# Nanobody substitutions against UPF0434 protein CMI03_12120

Target, UPF0434 protein CMI03_12120: MDKQLLSMLVCPLCKGKLKLDSDAAELLCTFDGLAFPIQDGVPVMLEGEARRMSEEEKLEKAEKAAKPAAQE

Starting nanobody, numbered sequentially along the chain: EVQLVESGGGLVQPGGSLRLSCAASGFNVDNYFLYWVRQAPGKGLEWVSEISSFSPTPKYPQSVRGRFTISRDNAKNTLYLQMNSLRPEDTAVYYCAKDPGLVHIGEIRIENLVRGQGTLVTVSS

Predicted starting complex, target first:
Amino acid sequence: MDKQLLSMLVCPLCKGKLKLDSDAAELLCTFDGLAFPIQDGVPVMLEGEARRMSEEEKLEKAEKAAKPAAQE
Amino acid sequence: EVQLVESGGGLVQPGGSLRLSCAASGFNVDNYFLYWVRQAPGKGLEWVSEISSFSPTPKYPQSVRGRFTISRDNAKNTLYLQMNSLRPEDTAVYYCAKDPGLVHIGEIRIENLVRGQGTLVTVSS
């Protein structure tokens, strides 16, 4: 699955955009607090398989993605 | 500490070949979108290849398709660029690069890639 196909994936609950967390090998829905695992390069887009983020993690992951462009 | 260290640049004649290497540390190359980008004298950064574990096929712009091949060795945490049929317009500093690590995929842009210090490739007679 390539980058274009990955960018088409949405949260199954809210239909929102997902973030790639490359270190964790997960696709994150920061709105619903769901982390969908990527297994052998294939995202598992099932709510029942998703890791749930705490409210603290949800805010942290949303804030990091909105980080200002510090290197312009 | 994340590091990307490019090597293998040099002076080569038109039509020649070079292989660039990128030693990565502080992250697992297998989990990222990885790139080679280049900057010709007096020009901006240009994307020249992309590889990831999410796709079986690397990506190339038309300017280098069929001449350049990106590859990786996960055991050595190393990225490579094989450059064949080199032309004078390929003269540039070549950087290996990775995505920033937490990002919406559609927002990965050349200016927000994390890149190394670069290796100079000069294609001239």

All structures and all changes in binding described here were computational estimates, not measurements.

## Trial 1: Glutamate in place of Phe33

With glutamate in place of Phe33, binding was predicted to be poorer than in the starting design, the first baseline. This CDR1 ring had rested against target Lys3, Leu6 and Leu20, and the variant could not be placed reliably. A carboxylate probably suited the two leucines poorly, so Phe33 stayed.

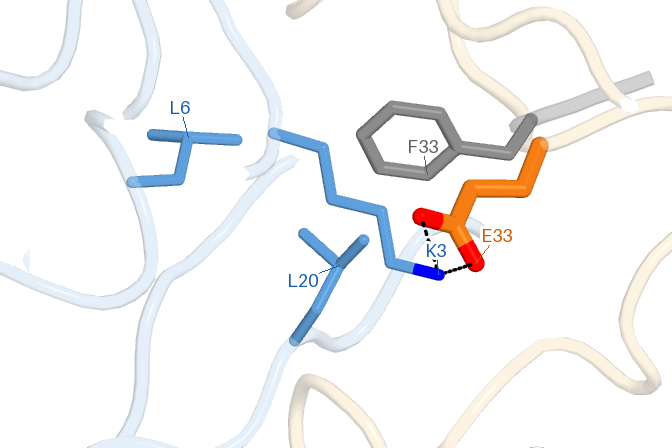
Glutamate (orange) in place of Phe33 (gray), with target Lys3, Leu6 and Leu20 (blue). Throughout, dashed lines are the polar contacts of just the one model drawn; the text counts only contacts that most of the models share.

## Trial 2: Tyrosine in place of Asp30

The variant with tyrosine in place of Asp30 was predicted to bind more avidly than the baseline. The CDR1 aspartate had made no consistent contact, while tyrosine grazed target Asp40 and Gly41. Removing a negative charge near Asp40 may have helped, though such faint contact explained little. Tyr30 was carried forward.

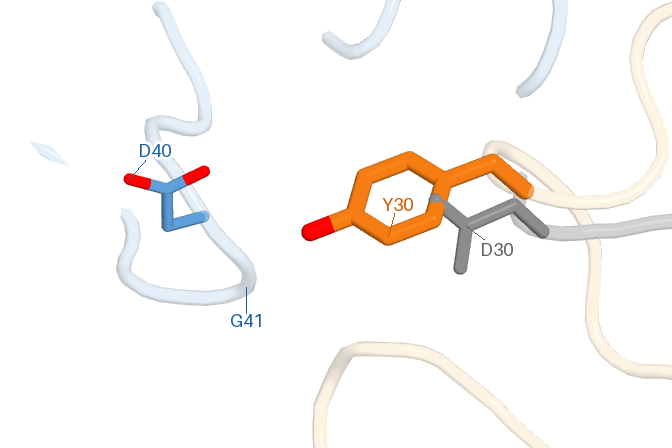
Tyrosine in place of Asp30, with target Asp40 and Gly41.

## Trial 3: Glutamine in place of Phe54

With glutamine in place of Phe54, the modelled complex was far less stable. This CDR2 residue had shared a backbone hydrogen bond with target Met1 and lain against Leu6, Ile38 and Gly41. No dependable binding geometry emerged, perhaps because a long, flexible polar side chain fitted that nonpolar patch badly. The baseline stood.

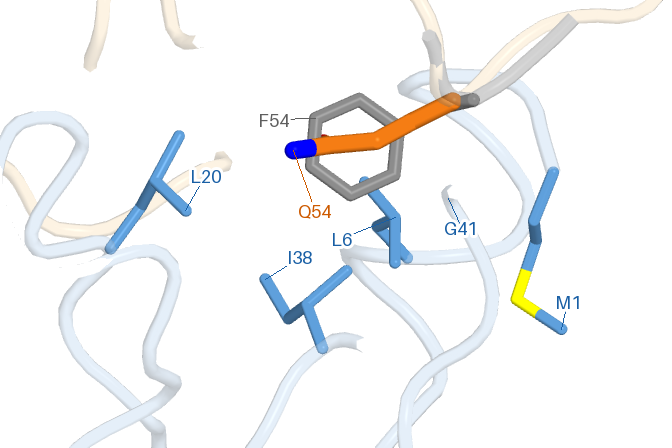
Glutamine in place of Phe54, with target Met1, Leu6, Ile38 and Gly41.

## Trial 4: Isoleucine in place of Leu102

For predicted binding, isoleucine in place of Leu102 was detrimental. In CDR3, leucine had contacted target Lys19, Asp21, Lys61 and Lys64. Isoleucine exchanged Lys19 for Ala65 and added a backbone hydrogen bond with target Ala66.

Although CDR2 gained contacts, binder Tyr35 lost its hydrogen bond to target Lys3, and binder His104 lost its hold on target Lys17 and Leu18. Branching closer to the backbone may have shifted the loop. Leu102 was retained.

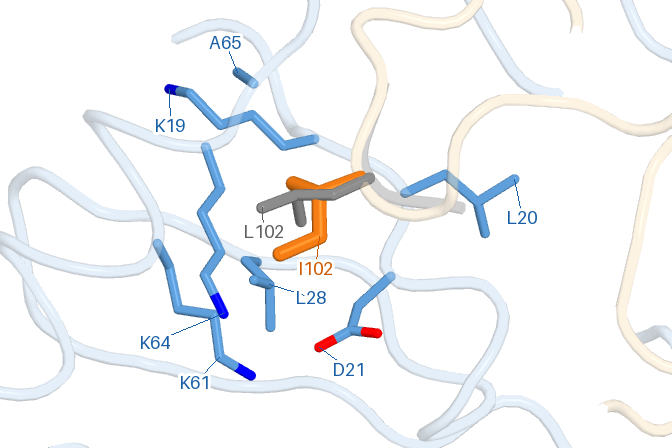
Isoleucine in place of Leu102, with target Lys19, Asp21, Lys61, Lys64 and Ala65.

## Trial 5: Tyrosine in place of Ile105

Relative to the baseline, the design with tyrosine in place of Ile105 was predicted to bind far worse. This CDR3 isoleucine had nestled among target Lys3, Leu6, Ser7 and Leu20. The variant had no convincing placement, suggesting too little room for a phenol ring, and was dropped.

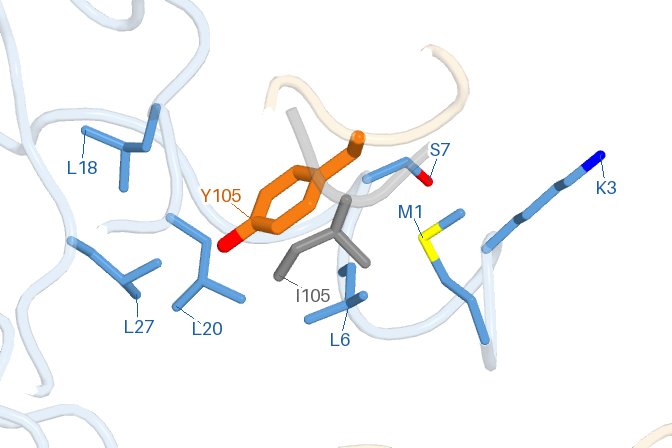
Tyrosine in place of Ile105, with target Lys3, Leu6, Ser7 and Leu20.

## Trial 6: Leucine in place of Phe54, glutamate in place of Asp99, leucine in place of Ile105

Applied to the baseline, these three substitutions strongly disfavored modelled binding. Binder Phe54 and Ile105 had both contacted target Leu6, while Asp99 in CDR3 had hydrogen-bonded to target Ser22. Each substitution preserved chemical class but altered shape, and the complex became uncertain. No single one could be blamed, and none was kept.

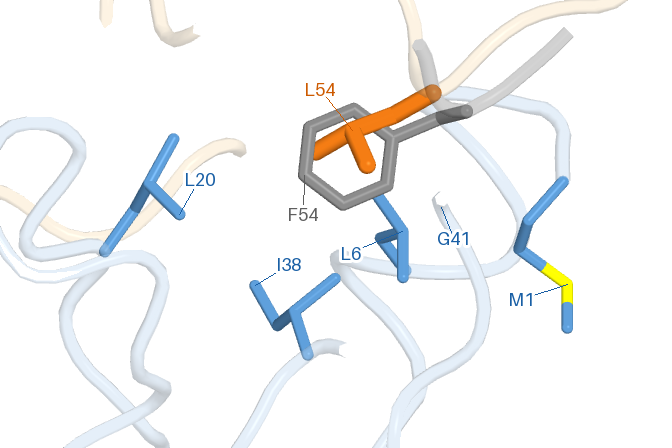
Leucine in place of Phe54, with target Met1, Leu6, Ile38 and Gly41.

## Trial 7: Tyrosine in place of Gly101

With tyrosine in place of Gly101, binding was expected to be much poorer. This CDR3 glycine had formed a backbone hydrogen bond with target Ser22, a close approach that probably left little space for a side chain. The variant could not be positioned with confidence, and Gly101 stayed.

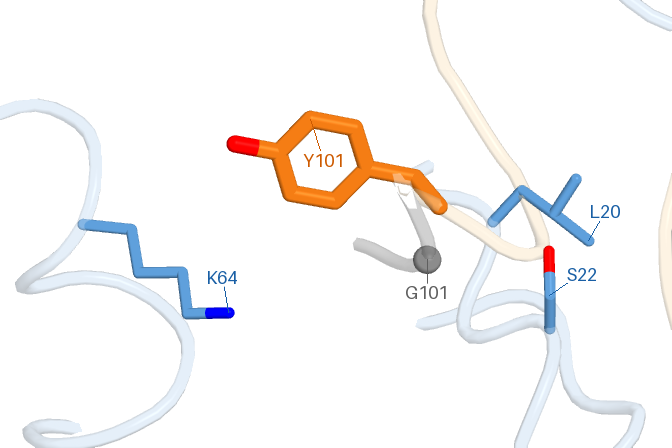
Tyrosine in place of Gly101, laid onto the earlier design's pose, with target Leu20, Ser22 and Lys64.

## Trial 8: Aspartate in place of Gly106

The variant with aspartate in place of Gly106 was predicted to bind far more avidly than the baseline. Glycine had only brushed target Ser7, whereas aspartate formed a salt bridge with target Lys17. That lysine already paired with binder Glu107, so a second CDR3 carboxylate plausibly reinforced the attraction. Asp106 joined the baseline.

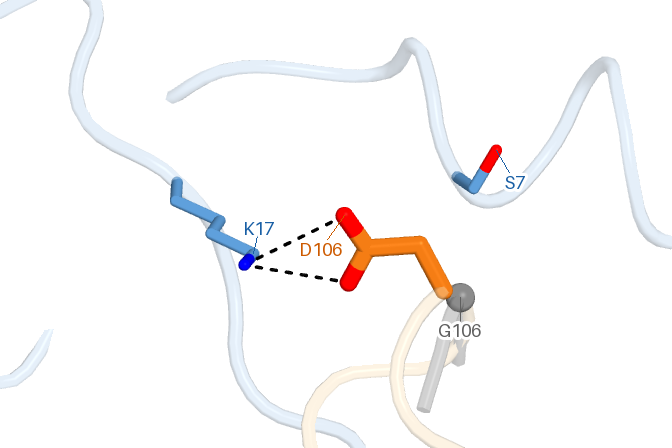
Aspartate in place of Gly106, with target Ser7 and Lys17.

## Trial 9: Threonine in place of Asn28, threonine in place of Phe54, tyrosine in place of His104

Following these three substitutions, the modelled complex was more stable. Position 28 in CDR1 made no lasting contact before or after. Binder Thr54 kept the backbone bond with target Met1 and the packing against Leu6 and Gly41, but no longer reached Ile38. Its compact shape and methyl group may have fitted where glutamine had not.

In CDR3, Tyr104 still lay along target Lys17 and Lys19, and it packed against Leu18 instead of hydrogen-bonding to that residue's backbone. Binder Asn31 lost a hydrogen bond to target Ser22. Credit could not be divided among the substitutions, and all three were carried forward.

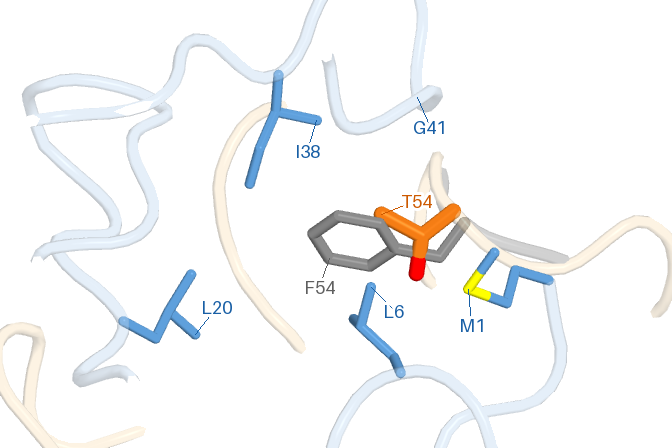
Threonine in place of Phe54, with target Met1, Leu6, Ile38 and Gly41.

## Trial 10: Lysine in place of Glu50

As far as predicted binding went, lysine in place of Glu50 was highly detrimental. The CDR2 salt bridge with target Lys3 gave way to two neighboring positive charges, which presumably repelled each other. Binder Tyr35 also lost its hydrogen bond to Lys3, and a new contact between binder Ser55 and target Asp2 did not compensate. Glu50 stayed.

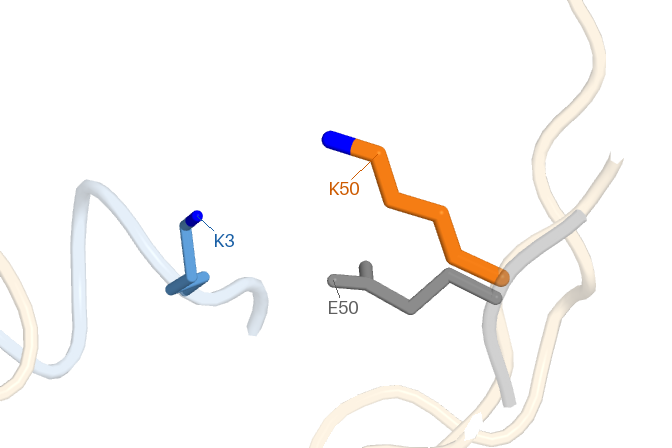
Lysine in place of Glu50, with target Lys3.

## Trial 11: Tyrosine in place of Phe27, arginine in place of Phe33, isoleucine in place of Ser55

Compared with the baseline, this triple variant was expected to bind far worse. Binder Phe27 and Ser55 had only skimmed target Asp23 and Met1, respectively, while Phe33 had covered target Lys3, Leu6 and Leu20. Arginine near Lys3 was a plausible culprit, but it was not tested alone and the variant gave no trustworthy structure of the complex. All three were discarded.

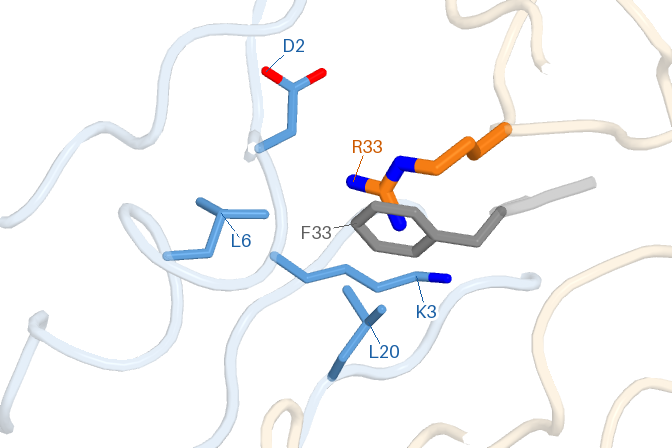
Arginine in place of Phe33, with target Asp2, Lys3, Leu6 and Leu20.

## Trial 12: Serine in place of Phe33

Applied to the baseline, serine in place of Phe33 strongly disfavored computed binding. Serine hydrogen-bonded to target Lys3 but gave up Leu6 and Leu20. Gains elsewhere, including a salt bridge from binder Lys59 to target Asp2, did not offset this. As with glutamate, the result suggested a need for nonpolar bulk here, and Phe33 was kept.

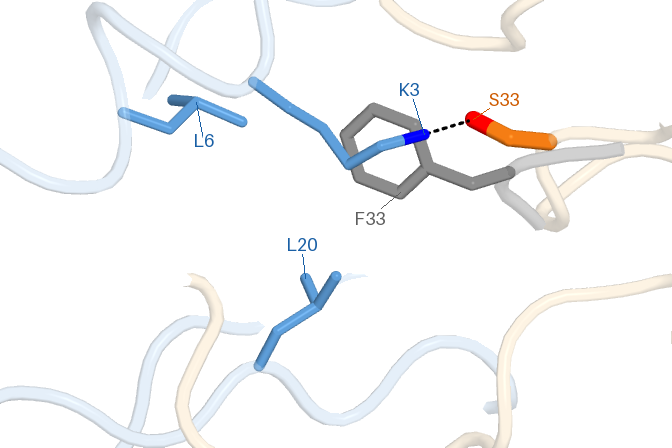
Serine in place of Phe33, with target Lys3, Leu6 and Leu20.

## Trial 13: Lysine in place of Tyr32, asparagine in place of Ser53, isoleucine in place of Ser55

With these three substitutions, binding was predicted to be much poorer. In CDR1, Tyr32 had rested on target Ser22 and Asp23 and hydrogen-bonded to the latter. Lysine instead hydrogen-bonded to Ser22 and formed a salt bridge with Asp23. In CDR2, position 53 stayed at the fringe of target Asp40 and Gly41, while Ile55 gained packing against target Asp2 and Lys3.

Binder Phe33 lost contact with target Leu6, which may have mattered, but the otherwise favorable-looking contacts did not explain so large a decline. The baseline was unchanged.

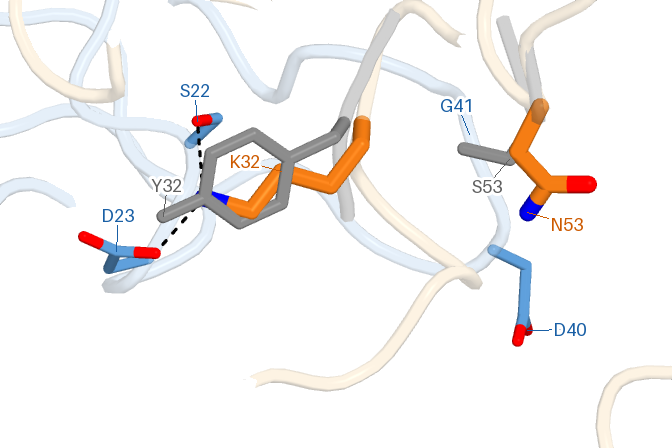
Lysine in place of Tyr32 and asparagine in place of Ser53, with target Ser22, Asp23, Asp40 and Gly41.

## Trial 14: Valine in place of Asn31, leucine in place of Tyr104, phenylalanine in place of Ile105

This variant was expected to bind far less avidly than the baseline. Binder Asn31 had been peripheral, whereas Tyr104 had covered target Lys17 to Lys19 and Ile105 had sat between the target's first helix and Leu20. The variant's placement was unreliable. A ring at position 105 may again have been too large, although the other substitutions could have contributed. None was retained.

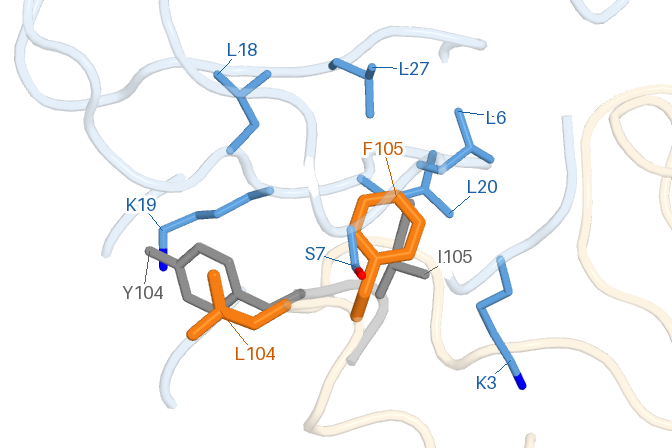
Phenylalanine in place of Ile105 and leucine in place of Tyr104, with target Lys3, Leu6, Ser7, Leu18, Lys19 and Leu20.

## Trial 15: Tyrosine in place of Asp99

With tyrosine in place of Asp99, the modelled complex was far less stable. Aspartate had hydrogen-bonded to target Ser22, and the variant showed no well-defined binding mode. The site probably suited a short polar side chain, and Asp99 stayed.

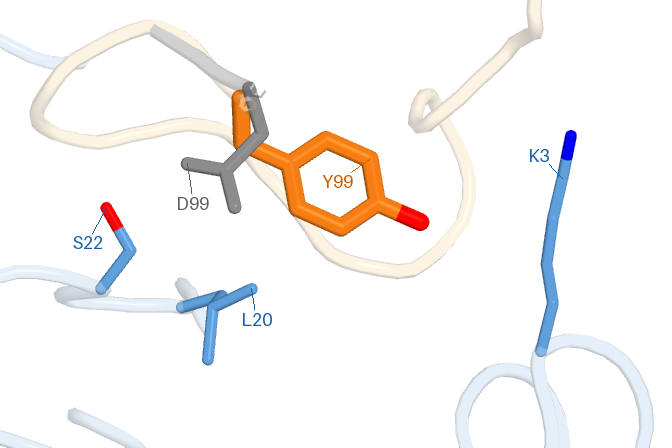
Tyrosine in place of Asp99, with target Lys3, Leu20 and Ser22.

## Trial 16: Valine in place of Gly101

For predicted binding, valine in place of Gly101 was severely detrimental. The backbone bond with target Ser22 gave way to glancing contacts with target Asp23 and Ala66, and binder Leu102 lost target Lys19. Despite new contacts in CDR1 and CDR2, even this modest side chain seemed to displace CDR3. Glycine was kept.

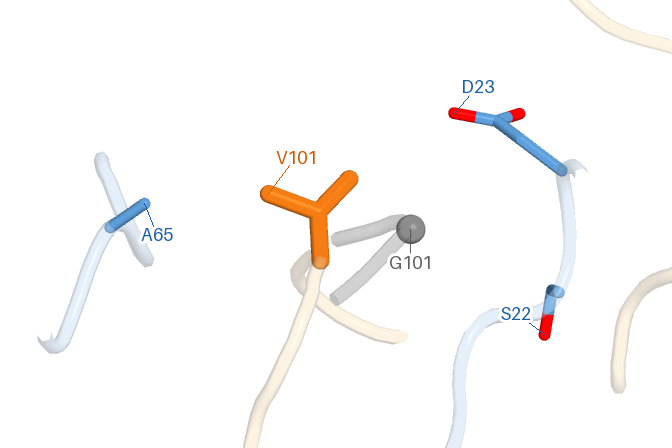
Valine in place of Gly101, with target Ser22, Asp23 and Ala65.

## The resulting design

The best design came from trial 9 and differed from the start by Thr28, Tyr30, Thr54, Tyr104 and Asp106. It was predicted to bind far better than the starting nanobody, with a confidently modelled interface.

Final sequence: EVQLVESGGGLVQPGGSLRLSCAASGFTVYNYFLYWVRQAPGKGLEWVSEISSTSPTPKYPQSVRGRFTISRDNAKNTLYLQMNSLRPEDTAVYYCAKDPGLVYIDEIRIENLVRGQGTLVTVSS

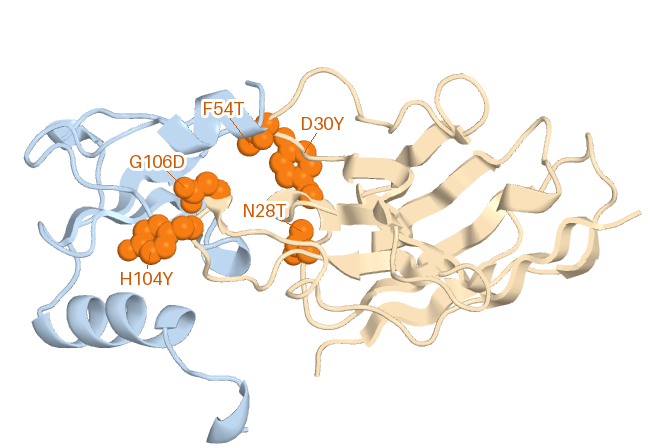
The final complex, with the target pale blue, the binder pale orange and the side chains that differ from the start as orange spheres.

## What the target wanted from a binder

The predictions favored nonpolar cover over target Leu6 and Leu20, from a ring at binder position 33 and isoleucine at 105. They also favored acids facing two target lysines: binder Glu50, supported by Tyr35, at Lys3, and binder Asp106 and Glu107 at Lys17.

Along target Lys17 to Ser22, the preferred CDR3 ran close enough for backbone hydrogen bonds from Gly101 and Val103, with a short acid at 99, leucine at 102 and a ring at 104. Binder Tyr32 covered target Ser22 and Asp23. Tyrosine was preferred to aspartate at binder position 30, and position 54 accommodated phenylalanine or, alongside other substitutions, threonine.

In the binder, the predictions argued against polar residues at 33, positive charge at 50, glutamine at 54, isoleucine at 102, rings at 99 or 105, and replacing Gly101. Extra contacts elsewhere did not rescue variants that disturbed these central interactions.